# A nanobody against a helical face of an Acaryochloris DUF4259 protein

The site on this DUF4259 domain-containing protein from Acaryochloris poses a problem of mixed chemistry. Its helices and loops display acidic and amide side chains alongside a lysine and small nonpolar patches, so a binder must cover the nonpolar surface while compensating the polar groups for the water they lose.

Target sequence: MGAWGYGNFENDDAMDWVADLEGYSDDGMIIDTLNTIIDQADDYPEAPECSGAVVAAEAVAALLGEPHEDCPDEIDAWVEERTSPSATLVAKARQAVEVIMSNSELKDLWQESEDFEAWQSSLEDLLTRLPY

Starting nanobody: QVQLQESGGGLVQAGGSLRLSCAASGTILKFNPTGWYRQAPGKEREFVATITIVGRTNYADSVKGRFTISRDNAKNTVYLQMNSLKPEDTAVYYCAVEIVSKDDDEPVTLYWGQGTQVTVSS

In silico complex, binder last:
Amino acid sequence: MGAWGYGNFENDDAMDWVADLEGYSDDGMIIDTLNTIIDQADDYPEAPECSGAVVAAEAVAALLGEPHEDCPDEIDAWVEERTSPSATLVAKARQAVEVIMSNSELKDLWQESEDFEAWQSSLEDLLTRLPY
Amino acid sequence: QVQLQESGGGLVQAGGSLRLSCAASGTILKFNPTGWYRQAPGKEREFVATITIVGRTNYADSVKGRFTISRDNAKNTVYLQMNSLKPEDTAVYYCAVEIVSKDDDEPVTLYWGQGTQVTVSS
């Protein structure tokens, strides 16, 4: 995978997702991205889709007023003119992140590295920013 | 359609223990948050415990330290171990799974089992 760190935005798939979000006027891209993971939970979600879904979940946290400190300006700008996310969208983001952490190609790739615990911690931090 | 089957209820003396089970088909309990709730006669259904997809647990204050929720993903089953039971624990116990619809406009829905009776005699 094209990654330069364990952070949620430190990979090519994440930044491609961010670039694509700029073309959307609603949260449809976020919804579709999260649904892809949820629908494939038992089918071993692939790393590119997982990386995009992590960024989609970060966008939901940003909509709640809890952006990651490294959140790209593009997401901050997209969020600036929007209302709080629905409870359903927040639950969807949480579910997708937890699936990625439990059963995914992305988890297994990071599990082989010395950065696995740091990667896990980045997603656990995200979950603290997605309240029930 | 989501189908949950509780078992393990019964009559037990105060101070005793019971283990409830909630079984479902497929992998629904592996990939969705699941919880236990209870309803005593004449009272509203109340939260008891939850377990997340990654295994984090949360408990009502009234049961902390006495009850333990757990999951066996291979069996697609969630358990509630109830120790140090008190007469006030008498209730019908329900398991529920939280299903988030694909459509953002739809509310988050709890799907319930049929319930299992727990009776704690003094």

Nothing here is measured: the structures are predicted, and each effect comes from comparing computed interfaces. Residues are numbered sequentially along each chain, without an antibody scheme. Each variant is built from, and compared with, the best design so far, called the reference.

## The CDR2 and CDR3 contacts

The first variant changes Val54 to Asn and Lys102 to Gln, and it ranks lower than the starting design. In the reference, Val54 lies against the target's Glu98, while Lys102 forms a salt bridge with target Asp39. The variant cannot be placed reliably; losing either nonpolar contact or positive charge could be responsible.

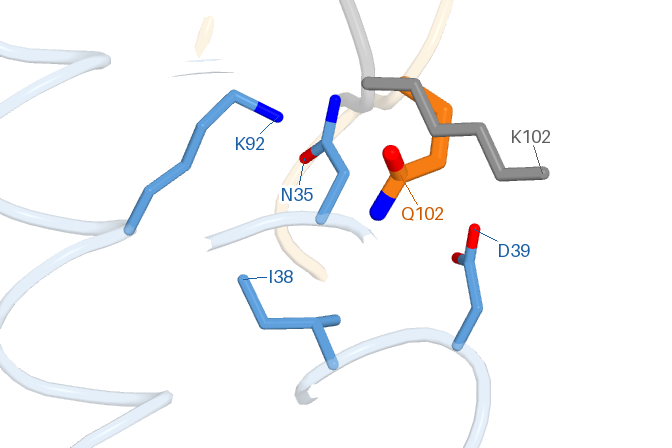
Lys102 to Gln near target Asn35, Asp39 and Lys92, with the old side chain gray, the new one orange and target residues blue. In every panel, a dashed line is a polar contact in that particular model; the text counts only contacts that most of the models share.

With Arg56 to Tyr and Val100 to Tyr, predicted affinity decreases. Arg56 only grazes target Leu127, whereas Val100 rests on target Ala91 and Lys92. A ring may be too bulky at position 100, but no dependable complex emerges, and the mutations cannot be separated.

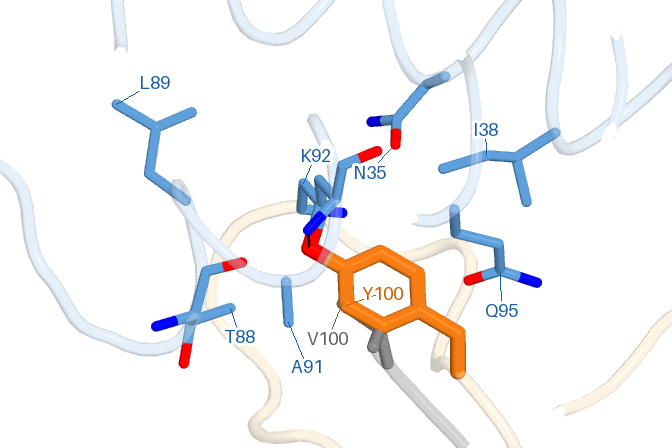
Val100 to Tyr, with target Thr88, Ala91, Lys92 and Gln95.

Gly55 to Asp together with Lys102 to Arg strengthens the modelled interaction, and both are carried forward. Position 55 makes no consistent contact in either form. Arg102 keeps the salt bridge to target Asp39 and the backbone hydrogen bond to Lys92, and adds packing and a backbone hydrogen bond with target Asn35. Its longer side chain and broad guanidinium group plausibly explain the gain, although Asp55 may contribute.

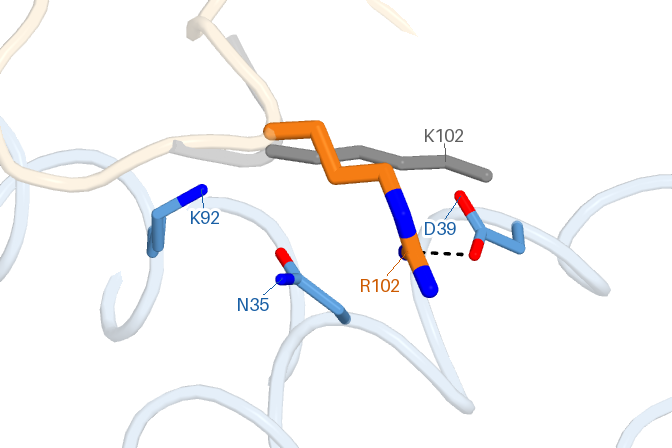
Lys102 to Arg, with target Asn35, Asp39 and Lys92.

A variant bearing Val54 to Ile and Thr109 to Tyr ranks higher and becomes the reference. Isoleucine meets the same target residues as valine, Glu98 and Met101, and neither residue at 109 engages the target steadily. The extra carbon may cover more surface, but the contacts leave the gain unexplained.

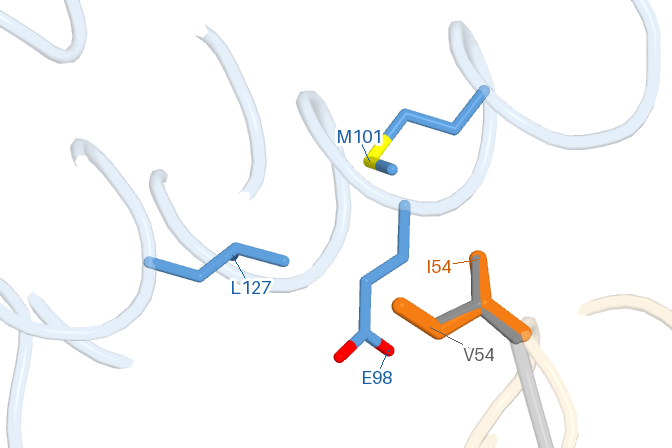
Val54 to Ile, with target Glu98, Met101 and Leu127.

Changing Thr52 to Ser and Asp104 to Gly weakens the modelled interaction. Although Asp104 sits near the like-charged Asp27 of the target, it lies against Ile31 and Leu89 there and hydrogen-bonds to Ser86 and the Leu89 backbone. Glycine retains only a backbone bond to Ser86, while Ser52 gives up a marginal contact with target Tyr132. These losses may outweigh any relief of repulsion.

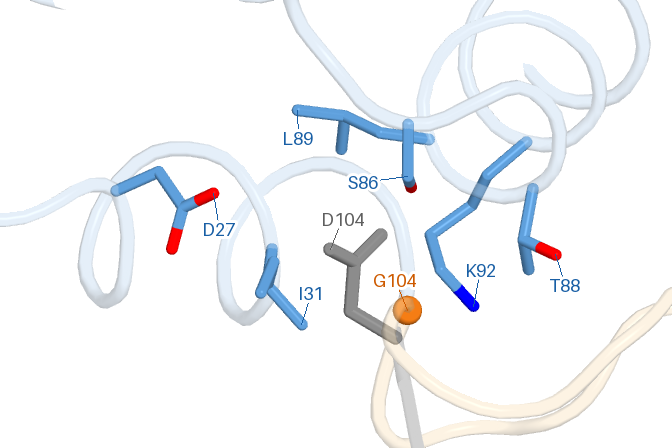
Asp104 to Gly, with target Asp27, Ile31, Ser86 and Leu89.

Ile53 to Leu, on its own, is expected to give a far weaker binder. Ile53 rests against target Gln95 and Glu98, and the leucine variant finds no convincing placement. Since the two residues are isomers, the position of the branch probably matters here.

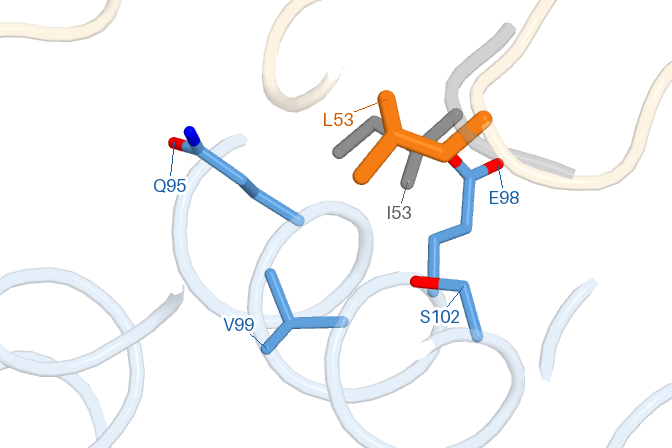
Ile53 to Leu, with target Gln95, Glu98, Val99 and Ser102.

## The surfaces around target Asp42 and Thr88

When Phe31 to Leu accompanies Thr52 to Val, predicted affinity decreases sharply. In CDR1, Phe31 contacts target Ala41, Asp42 and Asn103, and its backbone hydrogen-bonds to Gln95. Leucine keeps only Ala41 and Asp42. Val52 settles against target Glu98, while the binder's Asp104 loses its bond to the backbone of target Leu89.

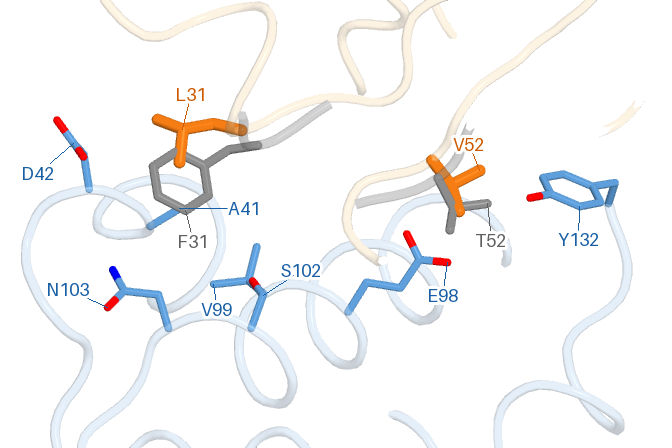
Phe31 to Leu and Thr52 to Val, with target Ala41, Asp42, Glu98 and Asn103.

Phe31 to Leu alone ranks far lower. No reliable complex is predicted, and the mutation evidently suffices for a large loss without Val52. Leucine may lack the reach and flat surface that let the ring span target Ala41 and Asn103.

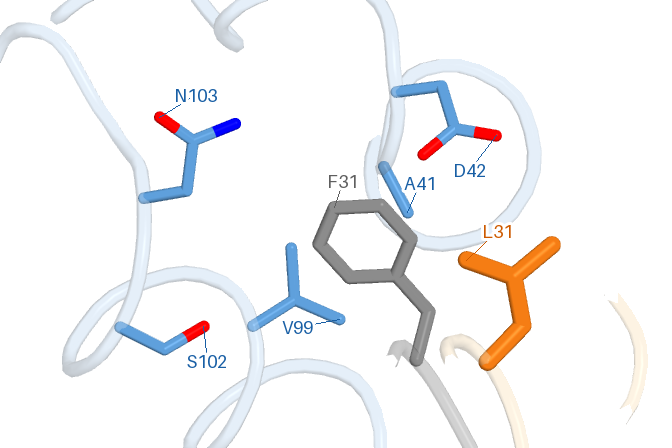
Phe31 to Leu, with target Ala41, Asp42 and Asn103.

With Val100 to Ala, the modelled interaction gets much weaker. The variant's position on the target is uncertain, but alanine presumably cannot replace valine against target Ala91 and Lys92. Together with the tyrosine variant, this suggests a preference for intermediate size.

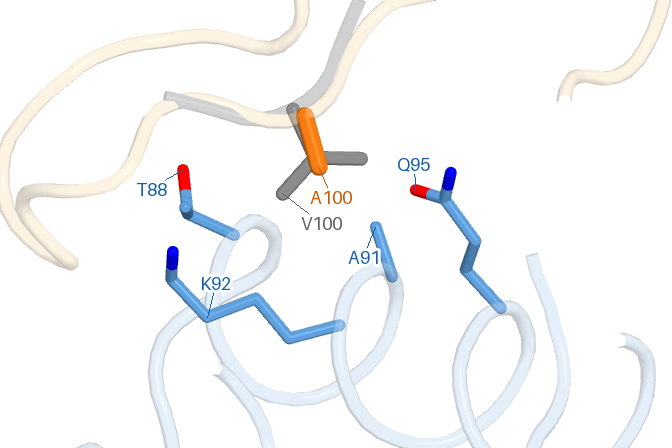
Val100 to Ala, with target Thr88, Ala91 and Lys92.

Thr27 to His combined with Pro107 to Gln ranks far lower. Thr27 lies against target Asp42, and Pro107 only brushes target Thr88. Histidine might fit poorly, or losing proline might loosen CDR3, but there is no trustworthy structure to distinguish these explanations.

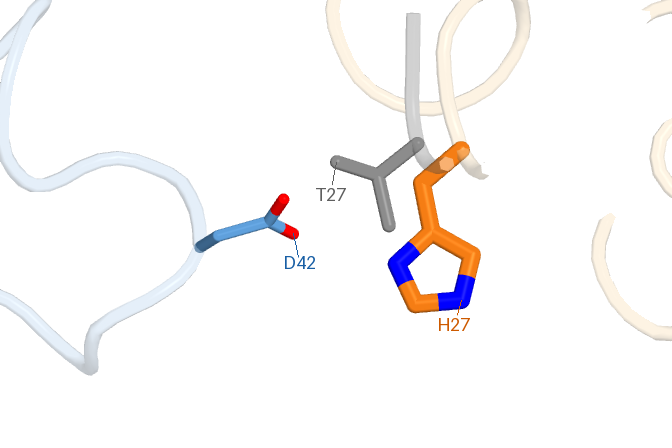
Thr27 to His, with target Asp42.

Asp104 to Tyr decreases predicted affinity. Tyrosine removes the like-charge pairing with target Asp27 and still reaches Ile31, but forfeits the hydrogen bonds to target Ser86 and Leu89, along with the Leu89 packing. As in the glycine variant, the aspartate's contacts appear to be worth more than its charge costs.

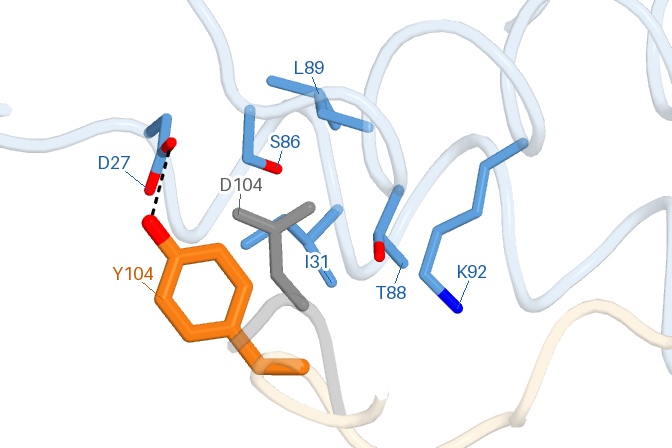
Asp104 to Tyr, with target Asp27, Ile31, Ser86 and Leu89.

The Phe31 to Ser variant is expected to be a much weaker binder. Serine preserves the backbone hydrogen bond to target Gln95 but none of the ring's packing. In CDR3, Arg102 no longer packs against target Asn35, and Asp104 loses its proximity to target Asp27 and Ile31. The ring may therefore help seat the whole nanobody.

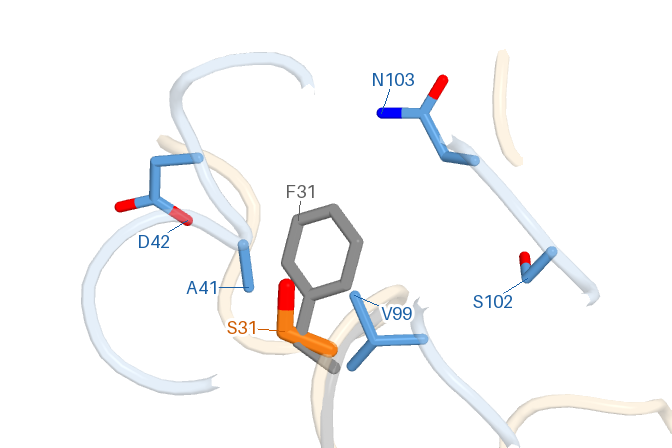
Phe31 to Ser, with target Ala41, Asp42 and Asn103.

Pairing Phe31 to Leu with Ile53 to Ser greatly weakens the modelled interaction. The variant lacks both the ring and the nonpolar side chain facing target Gln95 and Glu98, and it has no well-defined binding mode. Because Leu31 alone causes a large loss, the serine's share is unknown.

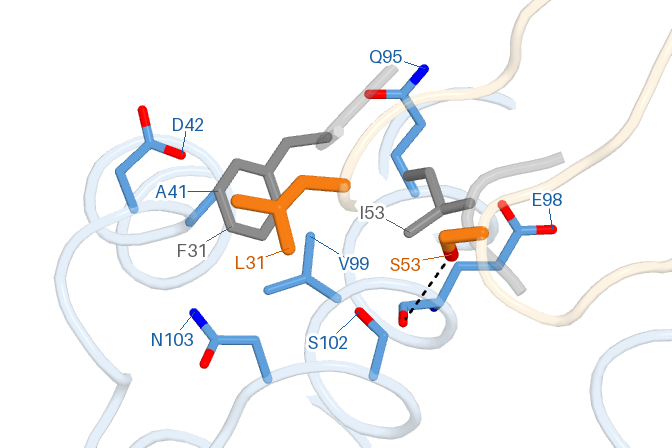
Phe31 to Leu and Ile53 to Ser, with target Ala41, Asp42, Gln95 and Glu98.

With Phe31 to Trp and Val108 to Ile, predicted affinity increases, and both mutations enter the reference. Trp31 keeps target Ala41, Asn103 and the backbone bond to Gln95, extends to Val99 and Ser102, and hydrogen-bonds to Asp42, as its indole NH allows. Ile108 sits firmly on target Thr88 and Ala91, which valine scarcely reaches. Elsewhere in the binder, Thr27 gains a hydrogen bond to target Asp42, while Asp104 loses its side-chain bonds to target Ser86 and Leu89. Both larger residues plausibly contribute, and neither is tested alone.

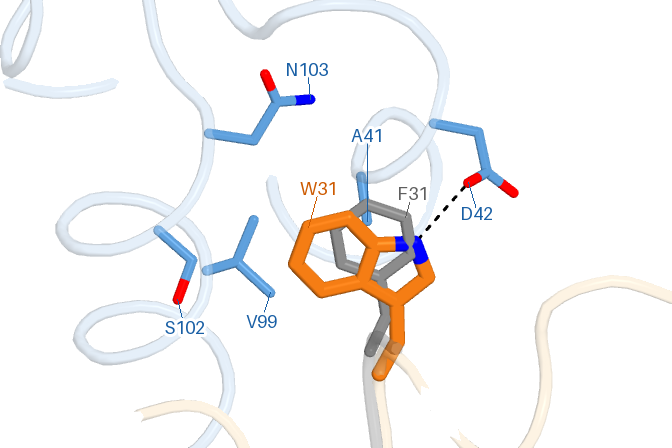
Phe31 to Trp, with target Ala41, Asp42, Val99, Ser102 and Asn103.

## The target helix bearing Lys92 and Glu98

Ser101 to Gly ranks higher and is retained. The backbone hydrogen bond to target Lys92 persists, and the binder's Val100 now also reaches target Thr88, although Asp104 loses a backbone bond to target Ser86. Glycine's flexibility may let CDR3 settle more closely on the helix.

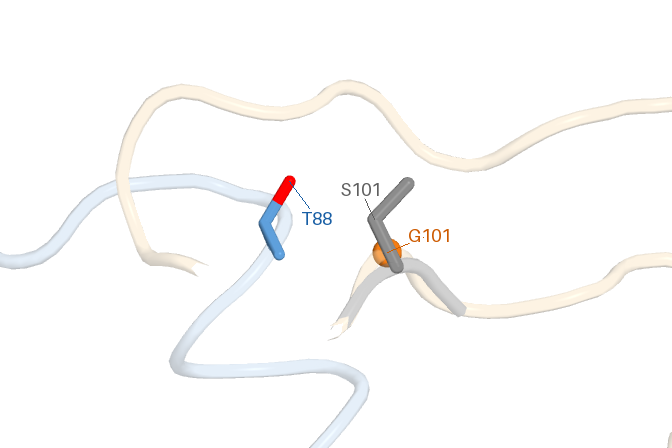
Ser101 to Gly, with target Thr88.

For Ile53 to Leu with Arg102 to Lys, the modelled interaction gets weaker. Leu53 keeps target Glu98, exchanges Gln95 for Val99, and gains a backbone hydrogen bond to target Ser102. Lys102 preserves the salt bridge and backbone bonds but no longer packs against target Asn35. Either change could account for the loss, and both readings agree with the earlier variants at these positions.

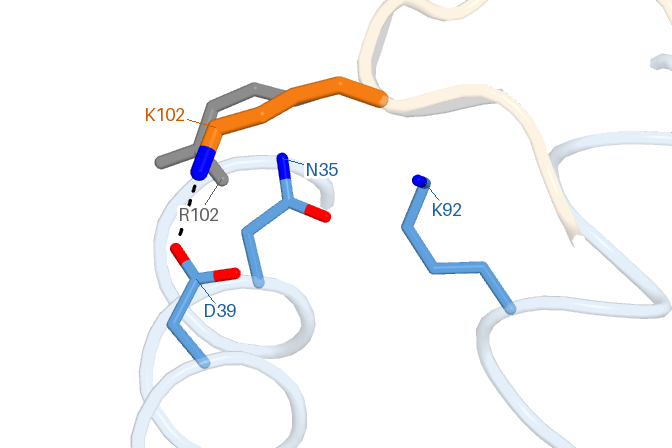
Arg102 to Lys, with target Asn35, Asp39 and Lys92.

## The interface as a whole

The best design is the Ser101 to Gly variant, which also carries Trp31, Ile54, Asp55, Arg102, Ile108 and Tyr109. It ranks far above the starting nanobody, and its interface is predicted with confidence.

Final sequence: QVQLQESGGGLVQAGGSLRLSCAASGTILKWNPTGWYRQAPGKEREFVATITIIDRTNYADSVKGRFTISRDNAKNTVYLQMNSLKPEDTAVYYCAVEIVGRDDDEPIYLYWGQGTQVTVSS

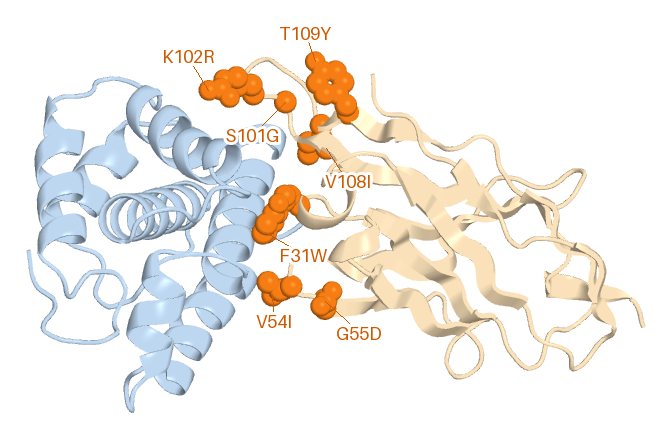
The final complex, with the target pale blue, the binder pale orange and side chains that differ from the start as orange spheres.

The predictions favor a large aromatic residue at binder position 31, with tryptophan in the best design spanning target Ala41 and Asn103 and sharing target Asp42 with the binder's Thr27. Along the helix, they favor beta-branched nonpolar residues: Ile53 and Ile54 around target Glu98, and Val100 and Ile108 around target Thr88 and Ala91. Glycine is preferred to serine at 101, where the contact runs through the backbone.

The favored polar contacts are Arg102 against target Asn35 and Asp39, and Asp104, which hydrogen-bonds to target Ser86 in the final model despite the nearby Asp27. The binder's Asn32, Arg56 and Glu106 backbone also engage target Gln95, Glu124 and Thr88, respectively, though their individual importance is untested.

The predictions argue against leucine or serine at 31, leucine at 53, alanine at 100 and tyrosine at 104. On the less direct evidence of paired mutations, they also discourage a bulky ring at 100, loss of the positive charge at 102 and removal of the side chain at 104.